The target is the DUF4142 domain-containing protein from Ferruginibacter sp.

Target sequence: MLTNATEINLEEIKLGKLAQQKGKLTVVKKLAEMMEDDYSKSMISLTALAREKSITIPNSLNHASEADYKELNNVPVSNFDLKYCDMMVNGHKVAIAMFEKDSTELNNPDIKQWAIATLPTLRKHLAHSILARAACEKIK

Starting minibinder sequence: MSDEQKKTIEKIALILKEMKQALFKMLNSSDKKEIKKSKKRFKKLFVQLVKIYEDSDSEFFPPNLDSIINILTSFQEFRKRQ

Structure prediction before any mutation:
């Protein structure tokens, strides 16, 4: 739960930095900047909560996140924007489902409340990712 | 919320309403000319929506995020069936 949230935050920050560097479309670079900014802010609050609860959280990417970064970094330039947006759409659908489950099933009220407070940002990210993906596809 | 932000929210709402209307015509018309016209209109409105997003403050939450998701997802499904 806090470990999973931390792993999401670490991955999204790193992918966001990469997409700001390699992205071509303005809408994609803006999406990537939003992701890095939002997940960096979230990481601050998550770290404070983990410290308050004496919960150990990861400080580096897990193997799956390293594989995601490598996959995105190795995509041909012509496909980079679409790949990033597709990863953002799919990843946020999974994250929203996880946080919705945690918001109803967790017993710790501070962690449950953090999950509830995070959902609006994840839904914003999903909406903007779908918009950017549609722009990459030239909505043909 | 500033007056500028309120105007932007109203503009987004109008664009989404018109995109939804164009999508409805694409899904329900039997006239190939009307479908083509509505698709062109939808694409024009989408370009305007993207421009608003690109020009907006990143802290801005546009209204009706579910509407954006539903409209764009529905258009993608329409495209897959072509």
């Amino acid at each position: 739960m806090l470990t999973n949230a931390t792993e999401i935050n670490l991955e999204e920050i790193k992918l966001g930095k990469l997409a700001q560097q390699k992205g071509k479309l303005t809408v994609v670079k803006k999406l990537a900047e939003m992701m890095e900014d939002d997940y960096s802010k979230s990481m601050i609050s998550l770290t404070a909560l983990a410290r308050e609860k004496s919960i150990t959280i990861p400080n580096s990417l897990n193997h799956a996140s390293e594989a995601d970064y490598k996959e995105l970094n190795n995509v041909p330039v012509s496909n980079f924007d679409l790949k990033y947006c597709d990863m953002m759409v799919n990843g946020h659908k999974v994250a929203i489902a996880m946080f919705e489950k945690d918001s109803t099933e967790l017993n710790n009220p501070d962690i449950k409340q953090w999950a509830i407070a995070t959902l609006p940002t994840l839904r914003k990210h999903l909406a903007h990712s779908i918009l950017a993906r549609a722009a990459c596809e030239k909505i043909k | 919320m500033s007056d500028e932000q309120k105007k932007t929210i109203e503009k987004i709402a109008l664009i989404l309403k018109e995109m939804k209307q164009a999508l409805f015509k694409m899904l329900n018309s039997s006239d190939k000319k009307e479908i083509k016209k509505s698709k062109k209109r939808f694409k024009k409105l989408f370009v305007q929506l993207v421009k608003i997003y690109e020009d907006s403050d990143s802290e801005f939450f546009p209204p009706n995020l579910d509407s954006i998701i539903n409209i764009l997802t529905s258009f993608q499904e329409f495209r897959k069936r072509q």

Every structure and binding outcome described here was predicted by computation, and none was measured.

The first candidate, I69Y, was predicted to be unfavorable for binding compared with the starting design. In helix 3 of the binder, Ile69 had rested against the target's Leu126, Ala127 and Ile130. Tyrosine kept the leucine and isoleucine contacts but lost the alanine, suggesting that a large ring fitted this nonpolar patch less well than a branched side chain. The starting design was kept.

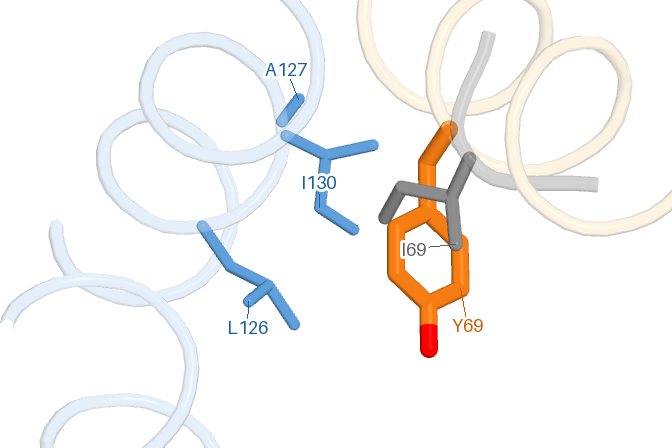
I69Y, with the old side chain in gray, the new one in orange, and the target's Leu126, Ala127 and Ile130 in blue. Each close-up shows one of several predicted models, with close polar atoms joined by dashes; the description keeps to bonds found in a majority of the models.

The S58P+F60L variant was predicted to leave the binder better able to bind the target. Early in helix 3, Ser58 had only grazed the target's Lys30 and Lys124, whereas proline settled against Lys30. Binder Phe60 had brushed target Lys124, and leucine made no lasting contact. Elsewhere, binder Tyr53 gained a hydrogen bond to target His128, and binder Glu59 moved its salt bridge from target Lys41 to Lys124. Proline may have steadied the start of the helix, but neither mutation was tested alone. This became the best design so far.

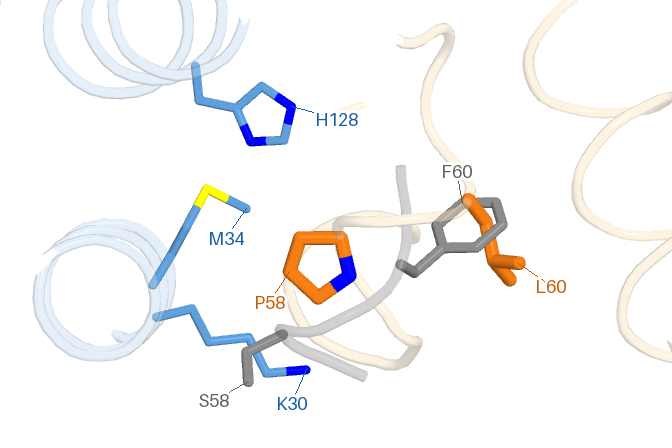
S58P+F60L near the target's Lys30, Met34 and His128, with the old binder laid onto the new pose.

Next came F46D+L49H, which tended to worsen modelled binding greatly. In helix 2, Phe46 had covered the target's Ala134, Ala135 and Ile139, while binder Leu49 lay against target Leu131. The candidate could not be placed reliably on the target. Putting charged and polar groups against this hydrophobic surface was probably costly, and the pair was dropped.

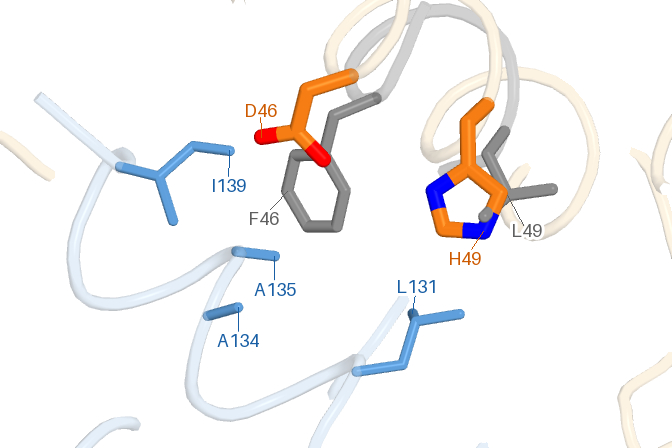
F46D+L49H laid onto the earlier design's pose, beside the target's Leu131, Ala134, Ala135 and Ile139.

F46M+P58L was flagged for a possible loss of computed affinity. Methionine at binder position 46 kept target Ala134 and reached Lys138, but gave up Ala135 and Ile139. Leucine at position 58 lost the contact that proline had made with target Lys30. The binder's Phe75 and Arg79 also came away from the target's Ile139 and Lys140. Either mutation could have been responsible, and neither was kept.

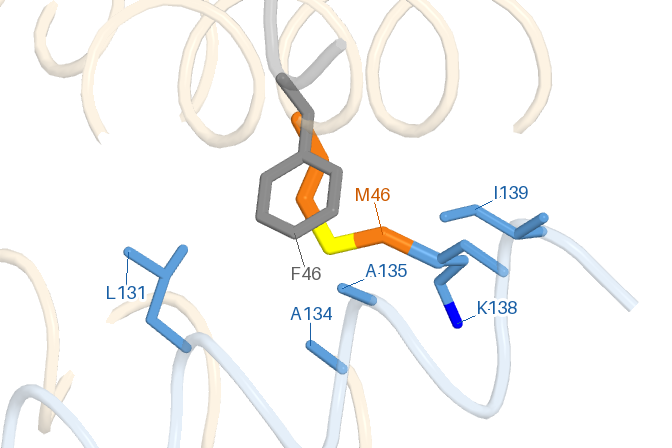
F46M among the target's Leu131, Ala134, Ala135, Lys138 and Ile139.

The complex bearing F46I+L65V was predicted to be about as tight as that of the best design so far. Of phenylalanine's partners on the target, Ile46 retained only Ala134. In helix 3, Leu65 had touched the target's Ala127 and His128, while valine met Arg123, Lys124 and Ala127. New packing, including binder Val50 against target Leu131, may have offset the losses. The pair was not carried forward.

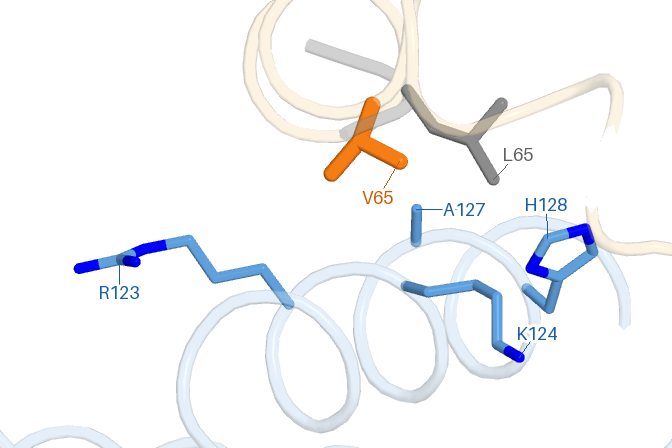
L65V beside the target's Arg123, Lys124, Ala127 and His128.

Another candidate was E54F+L65K. Relative to the best design so far, its predicted affinity was sharply lowered. Binder Glu54, in helix 2, had lain against the target's Thr26 and Val27, hydrogen bonding to the backbone of Val27 and, through its own backbone, to Lys30. No dependable arrangement of the complex emerged. The phenylalanine side chain could not form glutamate's hydrogen bond, and lysine in place of Leu65 may have been repelled by the target's nearby Arg123 and Lys124. Both mutations were discarded.

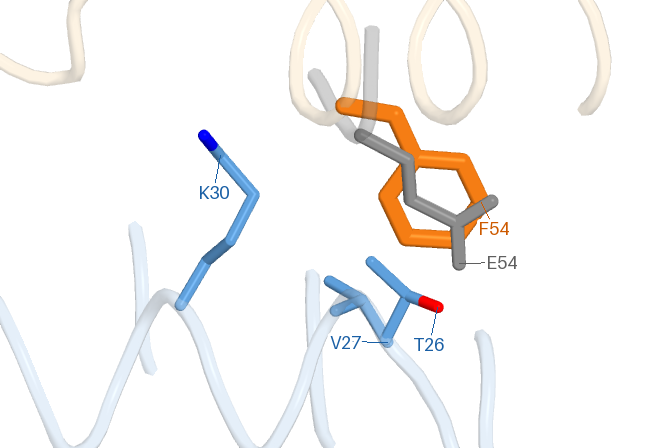
E54F beside the target's Thr26, Val27 and Lys30.

V50A was computed to be strongly unfavorable for binding. Val50, in the binder's helix 2, had spanned the target's Val27 and Ala135, which lie far apart in sequence. With alanine, the binder's position on the target became uncertain. Since this mutation came alone, it suggested that valine's bulk was needed to fill the space between those two parts of the target. Valine stayed.

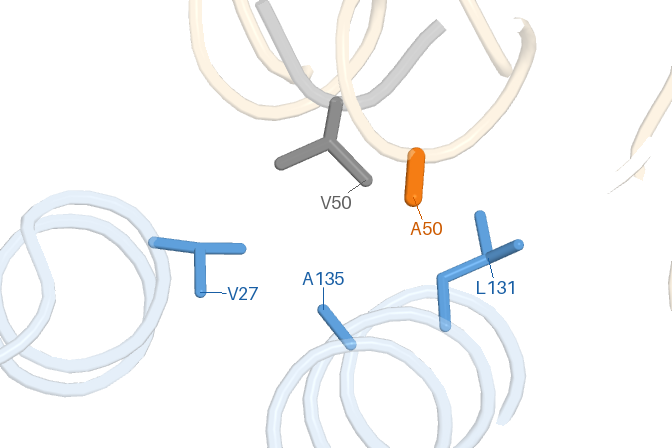
V50A with the target's Val27, Leu131 and Ala135.

The F46H+E54M variant was expected to leave the binder far less able to bind. It gave no trustworthy model from which to read new contacts. Histidine put a more polar ring where Phe46 had met the target's Ala134, Ala135 and Ile139, and methionine removed the carboxylate that had bonded to the backbone of target Val27. Either change might explain the result, and the pair was set aside.

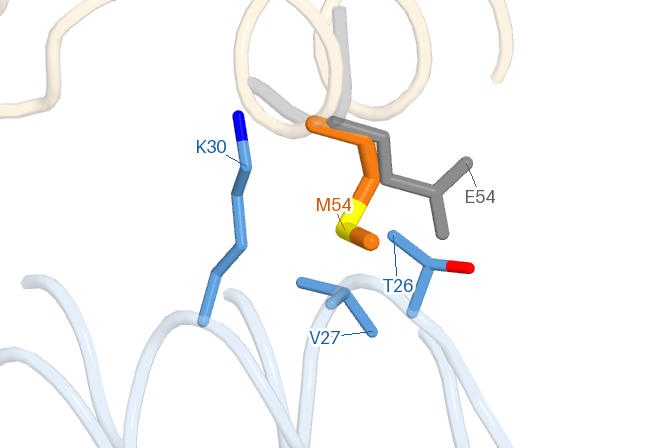
E54M laid onto the earlier design's pose, near the target's Thr26, Val27 and Lys30.

Then came L65E, which tended to improve predicted binding. Leucine had leaned on the target's Ala127 and His128, yet glutamate held no consistent contact in this model. The only gain was a hydrogen bond from the backbone of binder Tyr53 to target Lys30, so the contacts explained little. One possibility was longer-range attraction between the new negative charge and the target's Arg123 and Lys124. L65E joined S58P+F60L in the best design so far.

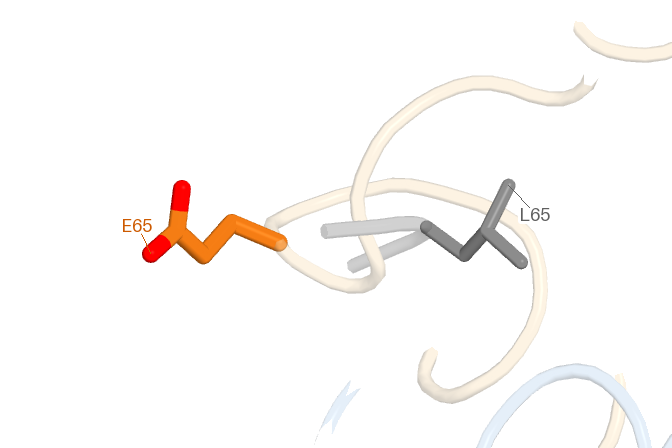
L65E with the old binder laid onto the new pose and no target residue near enough to draw.

Y53E+T73Q was flagged for a possible large loss of predicted affinity. Binder Tyr53, in helix 2, had nestled among the target's Val27, Lys30, His128 and Leu131. Glutamate kept the last two, including the hydrogen bond to His128, but lost Val27 and Lys30. In helix 3, Thr73 had no regular partner, and glutamine only skimmed target Lys93. The missing aromatic ring seemed the likelier cause, though it was not isolated. Neither mutation was adopted.

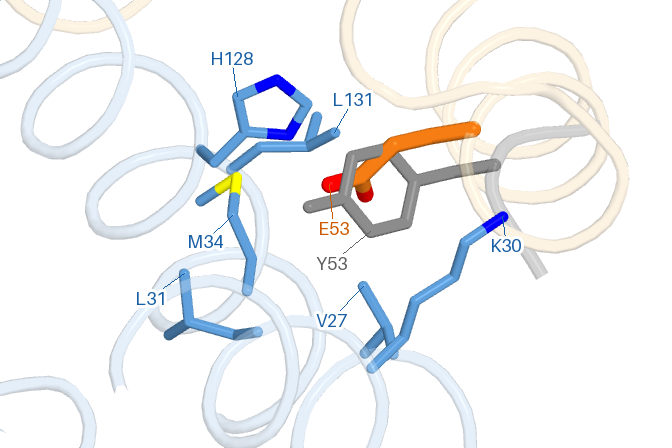
Y53E among the target's Val27, Lys30, Met34, His128 and Leu131.

The complex bearing Y53E+L72W was modelled as much looser than that of the best design so far. Binder Glu53 again hydrogen bonded to target His128, this time keeping Val27 but losing Lys30 and Leu131. In helix 3, Leu72 had contacted the target's Ile130 and Leu131, whereas tryptophan reached Ile130, Ala134 and Ile139. This pair was also dropped. Although each had a second mutation, the two Glu53 candidates together suggested that the hydrogen bond could not stand in for tyrosine's broad packing.

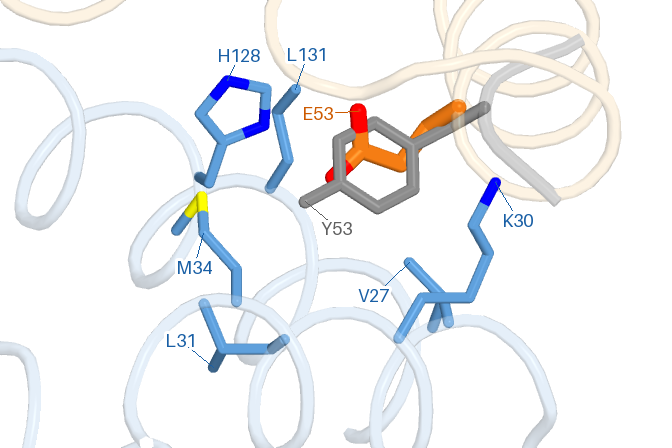
Y53E with the target's Val27, Lys30, Leu31, His128 and Leu131.

The next candidate was F46Y+N64F. Relative to the best design so far, its computed affinity was raised. Binder Tyr46 kept the target's Ala134 and Ile139 but left Ala135, while position 64, in helix 3, had no stable contact before or after. Helix 2 rearranged its contacts: Val47, Val50 and Glu54 gained the target's Lys140, Ala134 and Ala135, respectively, as binder Phe42 and Lys43 released the target's C-terminal end. The gain could not be assigned to either mutation alone, and both were carried forward.

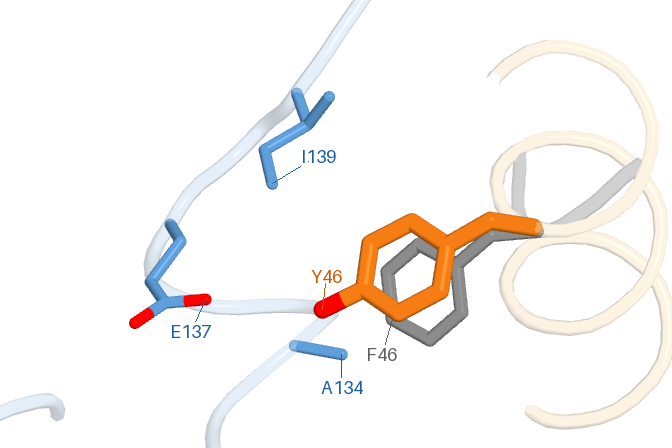
F46Y near the target's Ala134, Glu137 and Ile139, with the old binder laid onto the new pose.

E65L+D66L was predicted to be highly unfavorable for binding. In the best design so far, binder Glu65 now lay along the target's Lys124, Ala127 and His128 and hydrogen bonded to the histidine. Leucine kept the first two but lost His128 entirely. Binder Asp66 had lightly touched target Arg123, and its replacement found no steady partner. Removing two negative charges beside a basic patch plausibly hurt, in agreement with the earlier L65E result. Both acidic residues were retained.

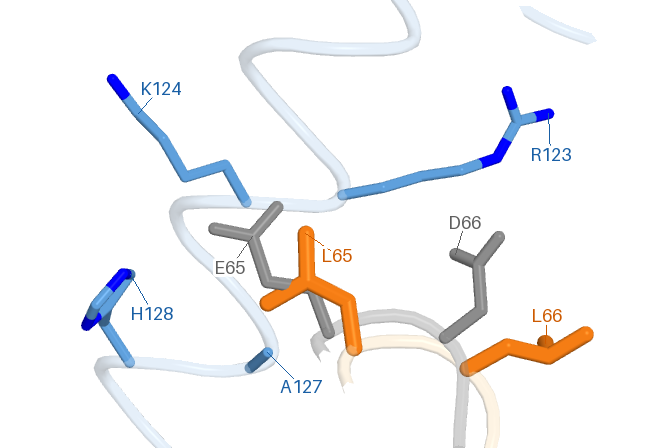
E65L+D66L beside the target's Arg123, Lys124, Ala127 and His128.

The Y46Q+I69F variant was predicted to leave the binder less able to bind. Glutamine lost the hold that Tyr46 had on the target's Ala134 and Ile139. Binder Phe69 kept isoleucine's contacts with target Arg123 and Leu126 but lost Ala127, as tyrosine had in that position. Both losses may have contributed, and the candidate was not taken further.

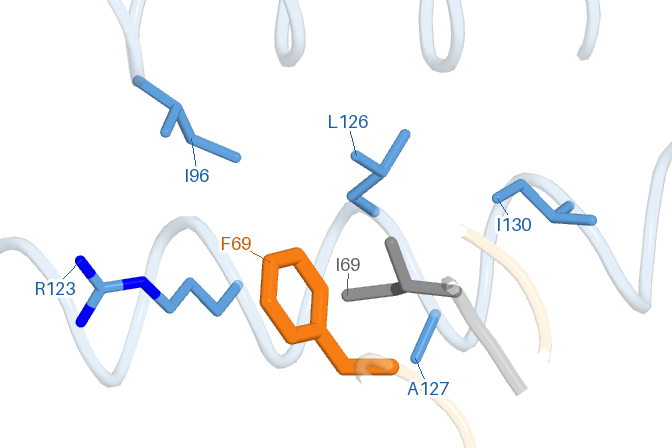
I69F among the target's Ile96, Arg123, Leu126, Ala127 and Ile130.

Q76H followed, and it tended to leave modelled binding about the same. Gln76, in helix 3, had hydrogen bonded to target Arg133 in the starting design but by now scarcely reached it. Histidine made no persistent contact, so there was apparently little to lose. Glutamine was kept.

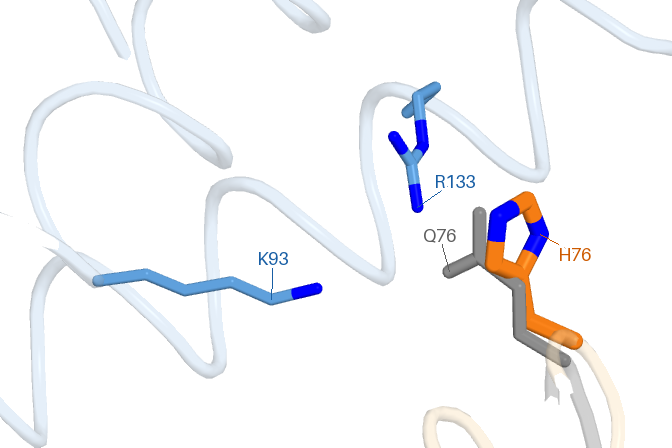
Q76H with the target's Lys93 and Arg133.

V47I+D66E was flagged as possibly making no difference to predicted affinity. In helix 2, isoleucine preserved valine's contact with target Lys140 and added Ile139. Binder Glu66 lost aspartate's faint contact with target Arg123 but kept its charge. Both mutations were conservative, which may explain the lack of effect, and neither was carried forward.

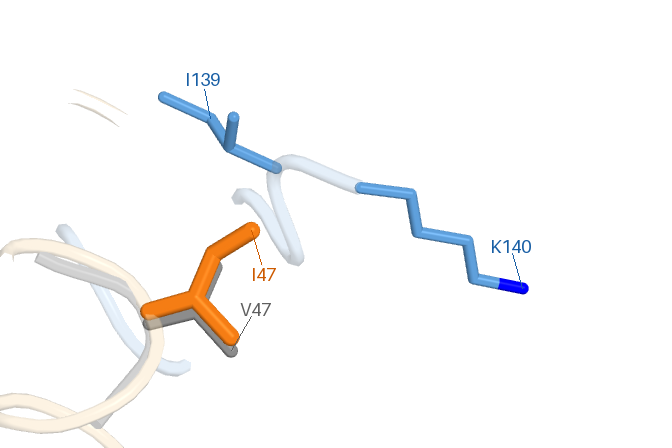
V47I beside the target's Ile139 and Lys140.

The best design overall carried F46Y+S58P+F60L+N64F+L65E. It was predicted to bind far better than the starting design, with a confidently modelled interface.

Final sequence: MSDEQKKTIEKIALILKEMKQALFKMLNSSDKKEIKKSKKRFKKLYVQLVKIYEDSDPELFPPFEDSIINILTSFQEFRKRQ

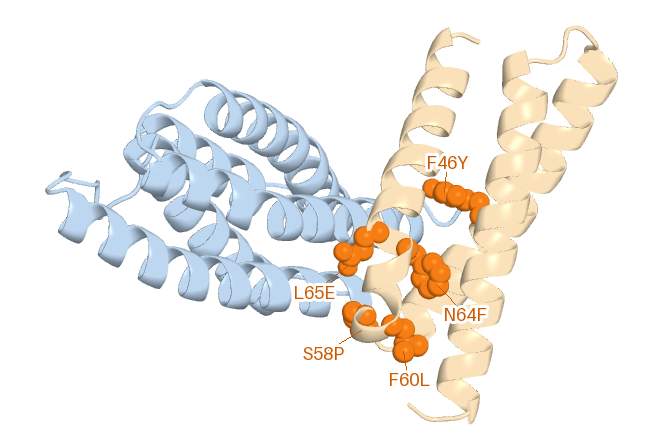
The whole final complex, with the target in pale blue, the binder in pale orange, and side chains that differ from the start as orange spheres.

The predictions favored a binder whose helices 2 and 3 covered the target from Arg123 to Lys140 and also reached Val27. On helix 2, they favored an aromatic residue at position 46 against target Ala134 and Ile139, leucine at 49 against Leu131, valine at 50 against Ala134 and Ala135, and tyrosine at 53 for both broad packing and a hydrogen bond to His128. Glutamate at 54, beside target Val27, also seemed worth keeping, although it was only replaced alongside other mutations.

On helix 3, they favored aliphatic side chains at positions 68, 69 and 72 over the target's Leu126, Ala127, Ile130 and Leu131, with glutamate at 65 near Lys124 and His128. Binder Tyr46, Pro58, Leu60 and Phe64 arrived in favorable pairs, so their separate value remained unknown, while positions 47, 66 and 76 tolerated modest changes.

The clearest things to avoid were shrinking binder Val50 and placing a large ring at 69. Evidence from paired mutations also argued against aspartate, histidine or glutamine at 46, replacing the ring at 53 with glutamate, and removing negative charge opposite the target's Arg123 and Lys124.